A tyrosine stands in the middle of the helical surface at issue here, with a phenylalanine about one turn away and a histidine and a tryptophan farther back along the chain. That surface belongs to the cytochrome c oxidase assembly factor 6 homolog from Bdelloidea, the target of a 94-residue minibinder. The structures and binding outcomes described below all came from computer prediction, and none was measured.

Target sequence: MSVIDKNYREKCWLARDDYWKCLDMNKEEKEQCLKFRQLFESSCPATWVTHFDQKREYDIFKRQLALGQVETDKLKSIKQQPTP

Starting binder: SEELEERIAKEIIFQKLLAIAFRLLRKLYNIAVKSDDKEEIEEIMAVMSKSYPKIDKILSNEYVDDEDLEEMYDIISELKSMLKKAAYEELLNQ

Folding the sequences together gives this model.
């Protein structure tokens, strides 16, 4: 099916939105959203799936910055206990 | 038909431009999440925040036309400019 078809693009972004809603409801736990992920991947071209995954990461980061919940690089490592 | 062939060609070009655009967006995102420079983060986020809605609008169109392709080129140019600035600043911090 051609990407130039409006119905195809709408099917793709609706599947994306359903998957994103599932992630919102399940605190980003992907294991709870596997059915939605599979539909999203099968409804969209692979490059669009990659793009929308990146857009999701960006939107989360943007929201966390607005809420003051992101410290730069160190936030990613804080959940692991610091060693020595 | 010639009209259909032309629309397919524009879609092929659009897919290539989209791949380029979101490779650049990914690189910018990676810089922003690792940065401890608030001004750098804000500059990168402003460019990305402007780019994503424009891409979404093009994706919502029934067909990709010449105006859409021109906008994609403009988006890519702006993303490349921001990445160039961010890469230069990274070199200065070595």

The binder met the target mainly through its first two helices. Each step mutated one or two binder residues and was compared with the working design, the best one found up to that point.

## Step 1: Tyr29 to Pro

Tyr29, in the binder's first helix, lay against the target's Glu57, Tyr58 and Phe61. Mutating it to Pro was predicted to destabilize the complex. The variant could not be placed reliably on the target, and Tyr stayed. Proline lacks the backbone NH that a helix needs for hydrogen bonding, so it probably disturbed the helix as well as removing a broad contact.

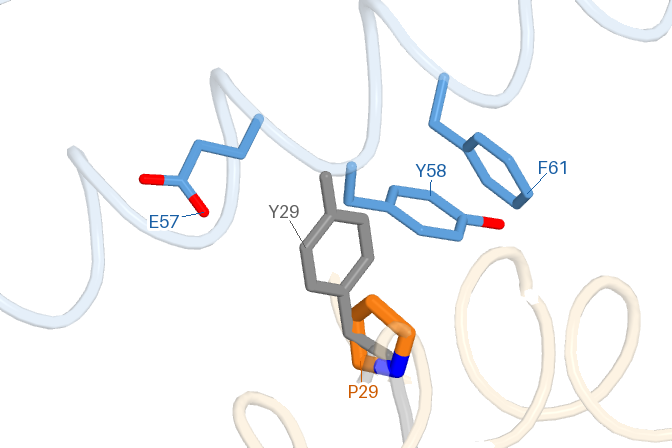
Tyr29 to Pro, overlaid on the earlier pose near the target's Glu57, Tyr58 and Phe61, with the old side chain gray, the new one orange and target residues blue. The close-ups each come from a single predicted structure, whose polar contacts are dashed; a bond that most other predictions lack is treated as absent in the text.

## Step 2: Ser35 to Asn and Leu59 to Tyr

Ser35, in a binder loop, only grazed the target's Thr72. Leu59, in the second helix, touched the target's Trp48 and made a backbone hydrogen bond with its Arg9. Changing them to Asn and Tyr was computed to be unfavorable. No trustworthy pose emerged, and both were discarded. Tyrosine may have been too bulky beside Trp48, but the two effects cannot be separated.

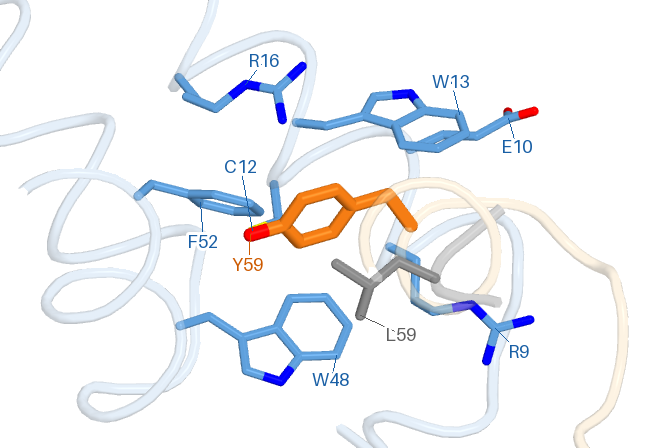
Leu59 to Tyr, overlaid on the earlier pose near the target's Arg9, Trp13, Trp48 and Phe52.

## Step 3: Phe22 to His and Ile55 to Asn

The binder's Phe22 rested on the target's His51, which its Ile55 also brushed. Together, Phe22 to His and Ile55 to Asn were predicted to destabilize the complex severely. The binder's placement became uncertain, and the pair was dropped. Making both side chains polar may have weakened a hydrophobic patch or the binder's own fold.

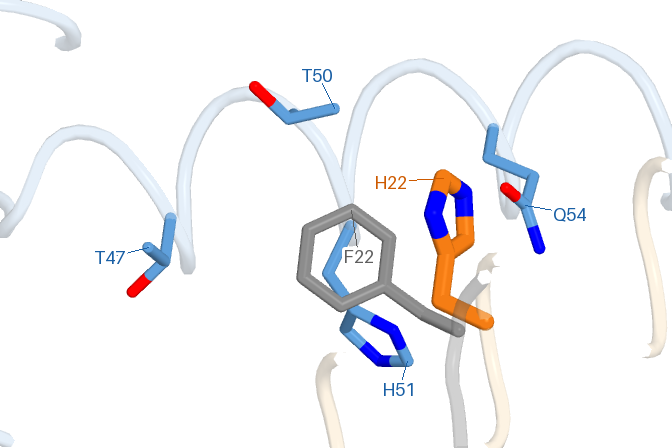
Phe22 to His, overlaid on the earlier pose beside the target's Thr47, Thr50, His51 and Gln54.

## Step 4: Met45 to Leu

From the second helix, Met45 reached across the target's Tyr58, Phe61, Lys62 and Leu65. Replacing it with Leu left predicted stability about the same. Leucine touched only Tyr58 and Phe61, and the binder's Glu11 lost contact with the target's Val3. Covering the aromatic rings was apparently enough in this setting, but with no gain, Met remained.

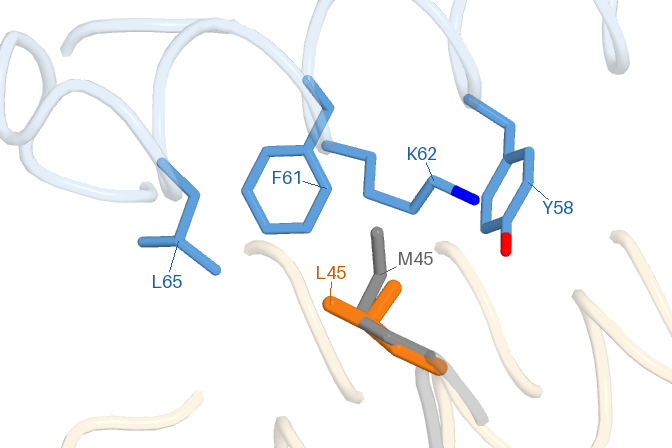
Met45 to Leu, with the target's Tyr58, Phe61, Lys62 and Leu65.

## Step 5: Tyr29 to Leu

Tyr29, still against the target's Glu57, Tyr58 and Phe61, was mutated to Leu. The change was computed to be favorable and entered the working design. Leucine contacted the target's Gln54, Glu57 and Tyr58, while the binder's Tyr52 came away from the target's His51. A compact hydrophobic side chain that suits a helix may have fitted this spot more easily than a ring.

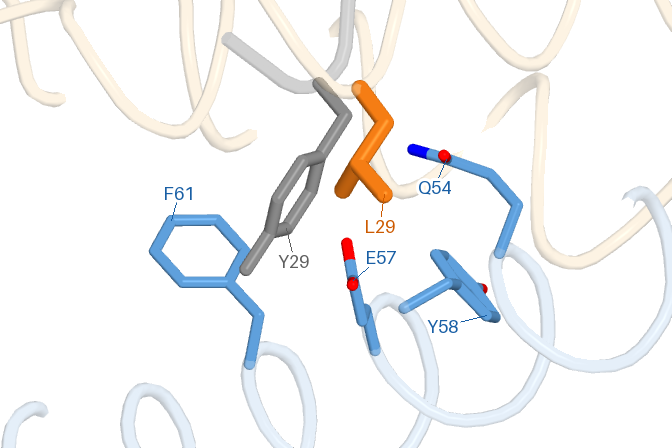
Tyr29 to Leu, among the target's Gln54, Glu57, Tyr58 and Phe61.

## Step 6: Met45 to Leu, with Leu29 present

Met45 still spanned the target's Tyr58, Phe61, Lys62 and Leu65 when Leu was tried again. In this background the mutation was predicted to destabilize the complex, and it was rejected.

Leucine missed Leu65, as did the binder's Ile41, and binder Leu59 left the target's Trp13. Gains elsewhere, including a salt bridge from binder Arg26 to target Glu57, did not compensate. Methionine's reach may have mattered more after position 29 shrank, a reminder that a mutation's effect can depend on its neighbors.

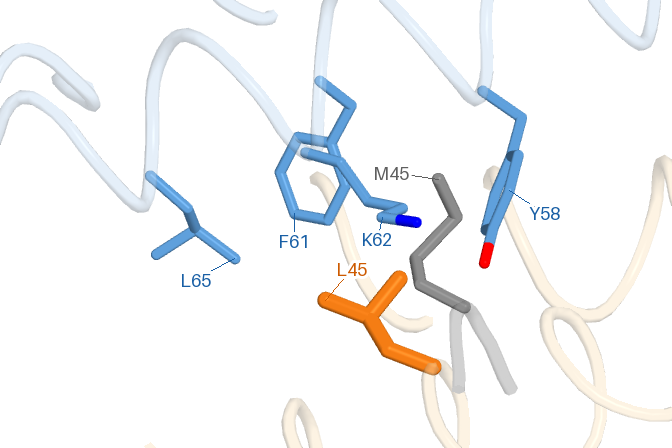
Met45 to Leu in the Leu29 design, beside the target's Tyr58, Phe61, Lys62 and Leu65.

## Step 7: Arg26 to Leu

Arg26, in the first helix, leaned on the target's Gln54. Its mutation to Leu was computed to be unfavorable, so Arg stayed. Leucine touched Gln54 too, leaving no obvious explanation in the contacts. Losing a positive charge near the target's Glu57 is one plausible cause.

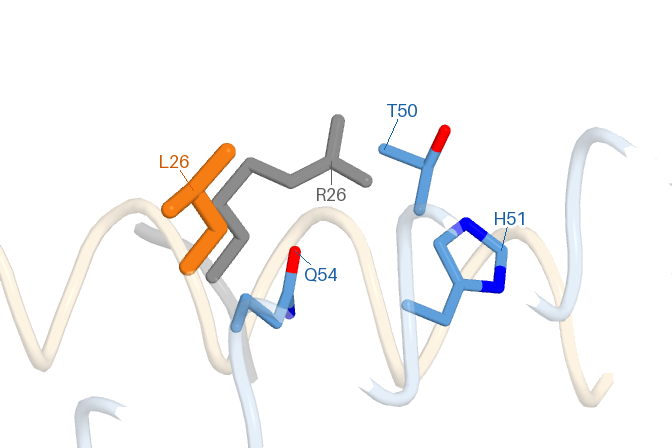
Arg26 to Leu, near the target's Thr50, His51 and Gln54.

## Step 8: Val33 to Lys

Farther along that helix, Val33 touched the target's Phe61. Lys in its place was predicted to stabilize the complex and was carried forward. The Phe61 contact persisted, so the contacts alone do not show why. Lysine favors helices more than valine does, and it can lay its carbon chain on a ring while bringing positive charge toward the target's Glu57.

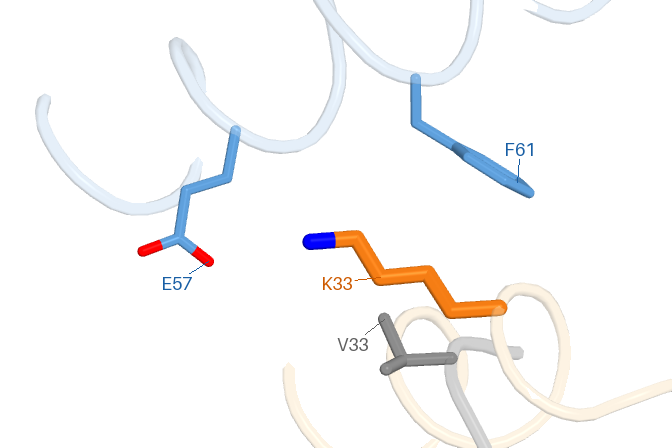
Val33 to Lys, with the target's Glu57 and Phe61.

## Step 9: Met45 to Gln

Met45, lying across the target's Tyr58, Phe61, Lys62 and Leu65, was next changed to Gln. This was computed to be strongly unfavorable and was not kept.

Glutamine retained Leu65 and made a backbone hydrogen bond with Tyr58, but no longer packed against the rings or Lys62. The binder's Phe22 and Ile55 gained contacts, while its Arg26 left the target's Gln54. Since Gln is about as long as Met, the likely problem was a polar amide on a largely hydrophobic patch.

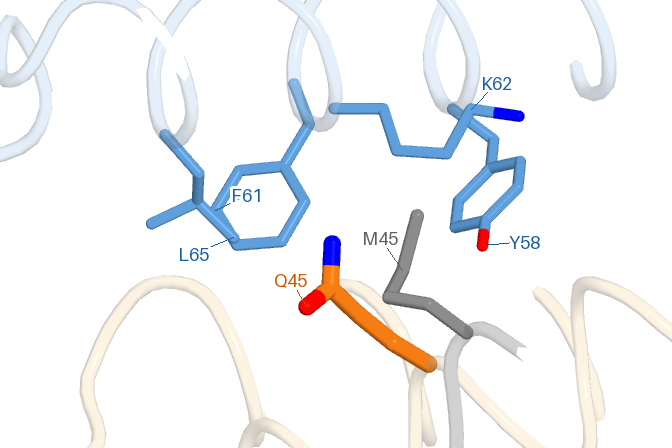
Met45 to Gln, facing the target's Tyr58, Phe61, Lys62 and Leu65.

## Step 10: Ala32 to Gln

The binder's small Ala32 sat against the target's Phe61. A large destabilization of the complex was predicted when it became Gln, and Ala was retained. Glutamine still touched Phe61, but the pose shifted: binder Leu29 lost that ring, and binder Ile41 lost the target's Leu65. There was probably too little room for a longer, polar side chain.

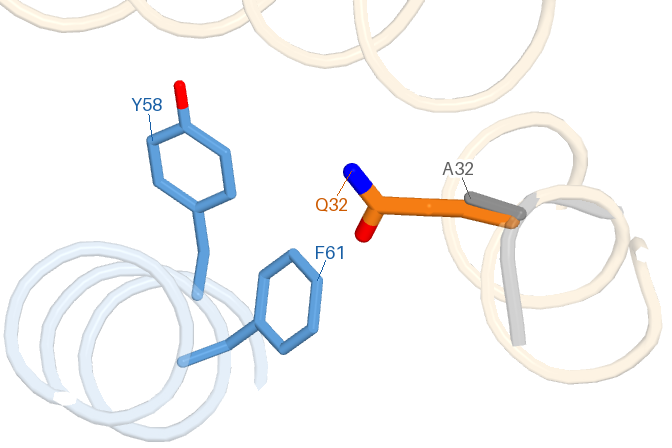
Ala32 to Gln near the target's Tyr58 and Phe61, with the old binder overlaid on the new pose.

## Step 11: Leu18 to Asp

Leu18, in the first helix, contacted the target's Trp48. Mutating it to Asp was computed to be roughly neutral, and the working design kept Leu. Aspartate merely skimmed the target's His51, while binder Tyr52 gained a hydrogen bond to target Gln54. Either the leucine contributed little or the new bond offset its loss.

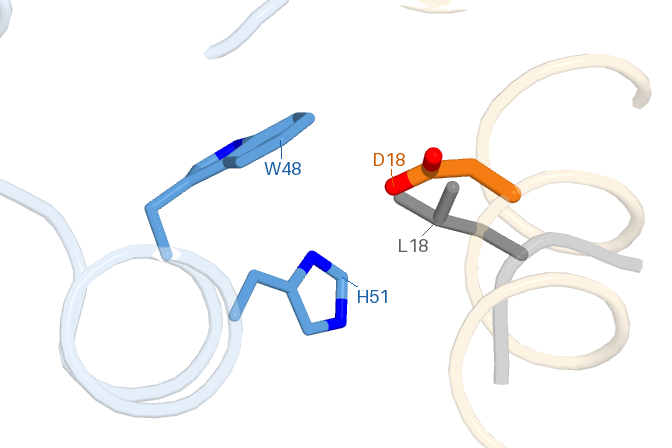
Leu18 to Asp, near the target's Trp48 and His51.

## Step 12: Leu25 to Arg

Leu25, also in the first helix, had no consistent contact with the target. Changing it to Arg was predicted to stabilize the complex, and the mutation was adopted.

Arginine hydrogen-bonded to the target's His51 and Gln54, and its long reach to these polar groups probably explains the gain. The binder's Gln15 and Phe22 also engaged the target's Thr47, with Phe22 reaching Thr50 too. In exchange, binder Arg26 left Gln54, and binder Leu29 and Ser49 gave up interactions with the target's Tyr58.

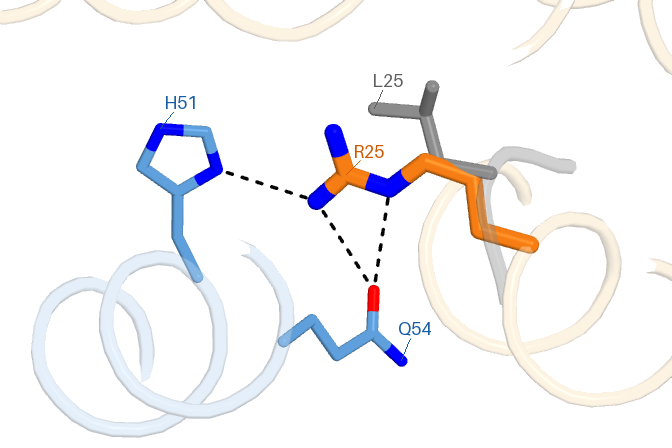
Leu25 to Arg, with the target's His51 and Gln54.

## Step 13: Arg26 to Lys

Arg26 now formed a salt bridge with the target's Glu57. Swapping it for Lys made little difference to predicted stability, and Arg remained. Lysine lacked the bridge and only brushed the target's Gln54, and binder Leu4 lost the target's Met1. Alongside step 7, this suggests that positive charge mattered more here than one particular salt bridge.

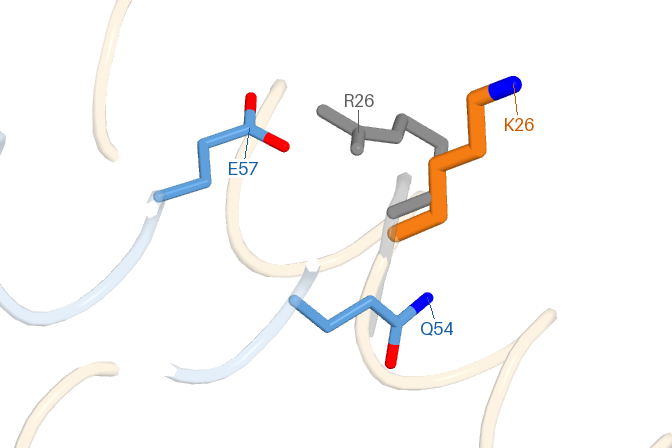
Arg26 to Lys, beside the target's Gln54 and Glu57.

## Step 14: Arg7 to Phe

Near the binder's N-terminus, Arg7 made glancing contact with the target's Met1. The mutation to Phe was computed to be neither favorable nor unfavorable overall, and it was set aside. Phenylalanine found no lasting partner, and binder Leu4 again lost Met1. This fringe of the interface seemed to contribute little.

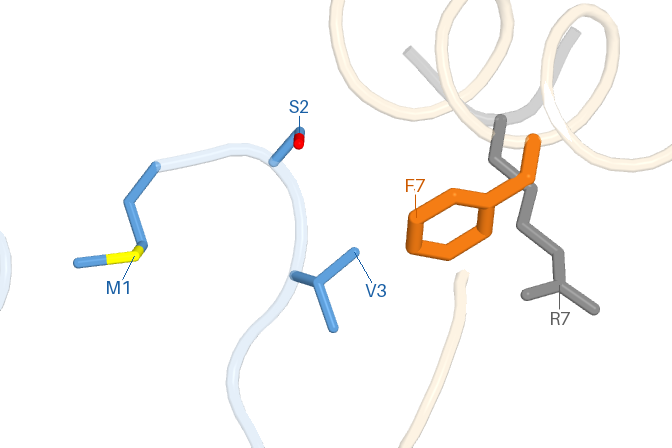
Arg7 to Phe, near the target's Met1, Ser2 and Val3.

## Step 15: Leu59 to Lys and Tyr63 to Met

The binder's Leu59 lay against the target's Trp48 and His51, and its loop residue Tyr63 touched the target's Val3. Mutating them to Lys and Met was predicted to destabilize the complex, so neither was kept.

Lysine held Trp48 and hydrogen-bonded to the target's Thr47, but lost His51. Methionine made no regular contact, and binder Leu4 left the target's Met1. A charge among aromatic rings may have been costly, though the loss of Tyr63 could also be responsible.

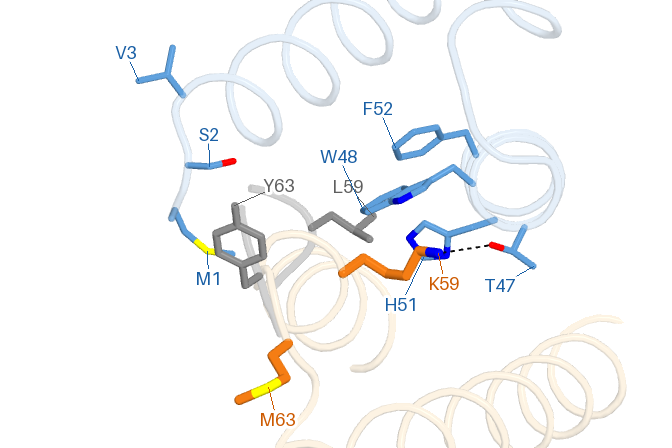
Leu59 to Lys and Tyr63 to Met, with the target's Val3, Thr47, Trp48 and His51.

## Step 16: Phe22 to Thr and Ser60 to Ala

The binder's Phe22 covered the target's Thr47, Thr50, His51 and Gln54, with a backbone hydrogen bond to Gln54. Its Ser60 touched the target's Trp13 and made a backbone hydrogen bond with Arg9. Changing them to Thr and Ala was computed to be favorable, and both joined the working design.

Threonine kept Thr50 and Gln54, and alanine kept Trp13. Binder Leu18 moved onto Thr47 and His51, and binder Arg25 settled against Gln54. Losses included both backbone bonds, a salt bridge from binder Lys33 to target Glu57, and some interactions with target Tyr58. Removing the ring may have made room for its neighbors, or alanine may have steadied the second helix; neither mutation was tested alone.

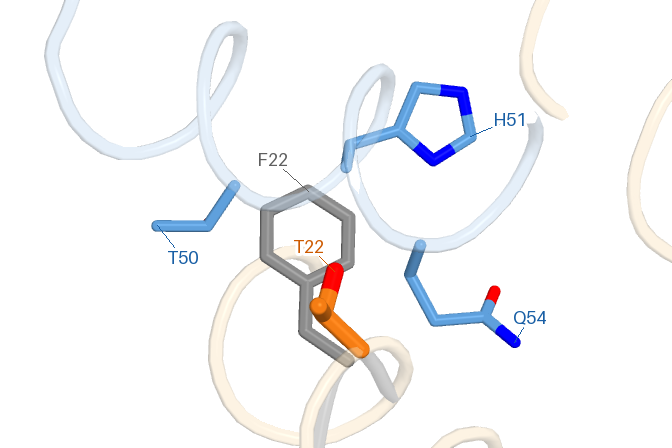
Phe22 to Thr near the target's Thr50, His51 and Gln54, with the old binder overlaid on the new pose.

## Step 17: Leu59 to Ile

Leu59 now nestled against the target's Trp48 and Phe52. With Ile there, predicted stability was essentially unchanged, and Leu stayed. Isoleucine touched only Trp48, which suggests that a similarly sized hydrophobic group against the tryptophan was sufficient.

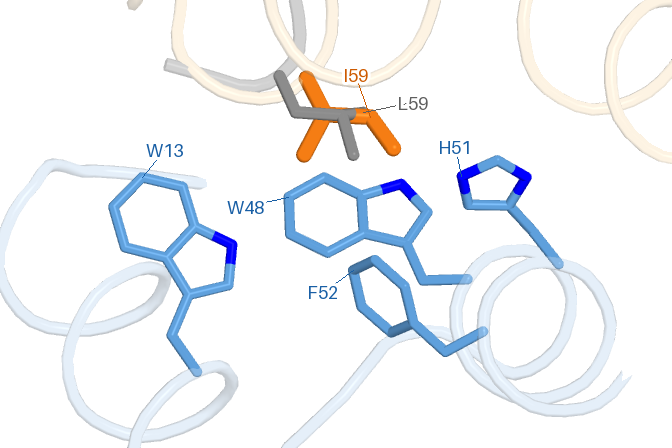
Leu59 to Ile, among the target's Trp13, Trp48, His51 and Phe52.

## Step 18: Leu29 to Val

Leu29, by now touching the target's Glu57, Tyr58 and Phe61, was shortened to Val. The mutation was computed to be unfavorable and was discarded. Valine reached only Phe61. Binder Arg25 also stopped packing against target Gln54, and binder Ile41 left target Leu65, despite new backbone hydrogen bonds elsewhere. Valine was probably too short to fill the space.

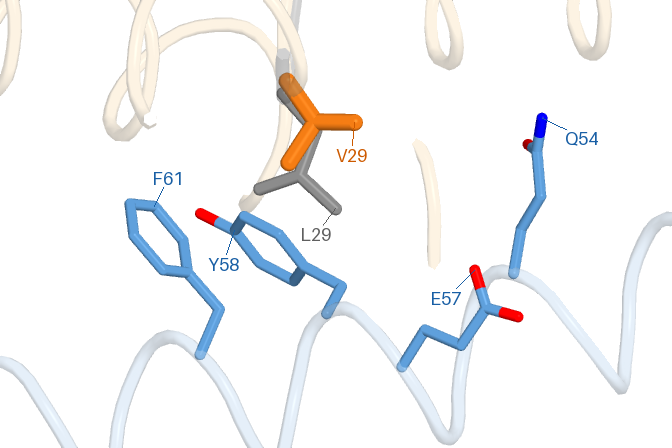
Leu29 to Val, with the target's Gln54, Glu57, Tyr58 and Phe61.

## Step 19: Leu29 to Phe

The same Leu29, against the target's Glu57, Tyr58 and Phe61, was enlarged to Phe. This was predicted to destabilize the complex, leaving Leu in place. Phenylalanine kept those partners and backbone hydrogen bonds appeared elsewhere, but binder Ala32 lost Phe61 and binder Arg25 no longer lay against target Gln54. Like the original tyrosine, the ring may have been too bulky for a close fit.

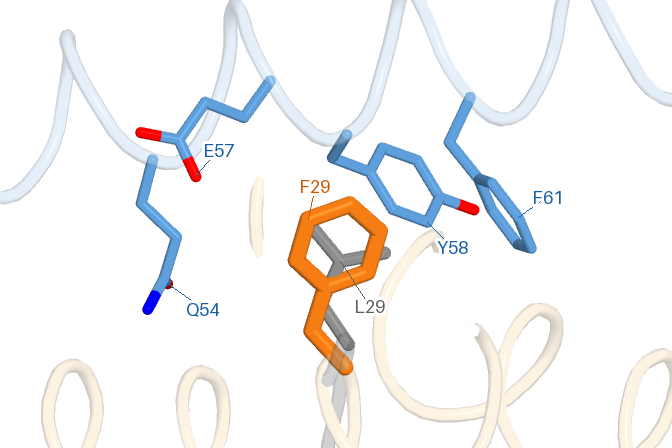
Leu29 to Phe, beside the target's Gln54, Glu57, Tyr58 and Phe61.

## What the target wants

The best design came from step 16 and carried Phe22 to Thr, Leu25 to Arg, Tyr29 to Leu, Val33 to Lys and Ser60 to Ala. It was computed to be far more favorable than the start, with a confidently modelled interface.

Final binder: SEELEERIAKEIIFQKLLAIATRLRRKLLNIAKKSDDKEEIEEIMAVMSKSYPKIDKILANEYVDDEDLEEMYDIISELKSMLKKAAYEELLNQ

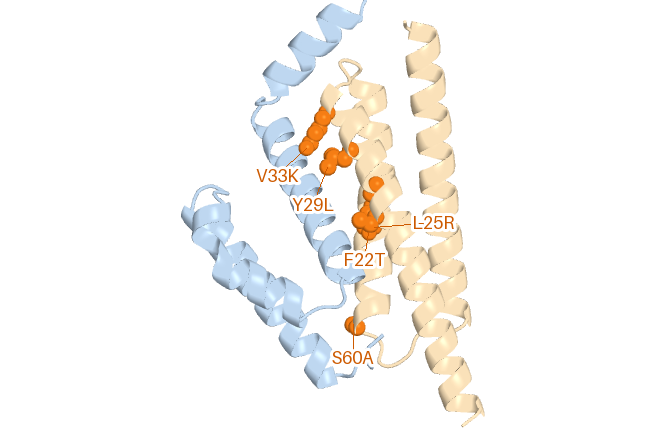
The final complex, with the target pale blue, the binder pale orange and side chains that differ from the start as orange spheres.

Around the target's Tyr58, Phe61 and Leu65, the predictions favor closely fitted hydrophobic side chains on the binder: medium-sized Leu at 29, small Ala at 32 and long, flexible Met at 45. The binder's Ile41, Met48 and Tyr52 complete that surface, though they were never varied.

Along the target's His51, Gln54 and Glu57, the predictions favor long, positively charged binder residues: Arg at 25 for hydrogen bonds, Arg or Lys at 26, and Lys at 33, which also lies against Phe61. By the target's Trp48, Leu or Ile suits binder position 59. Thr22 and Ala60 are supported only as a pair.

The models argue against proline, valine or an aromatic ring at binder position 29, glutamine at 32 or 45, and trading the charge at 26 for leucine.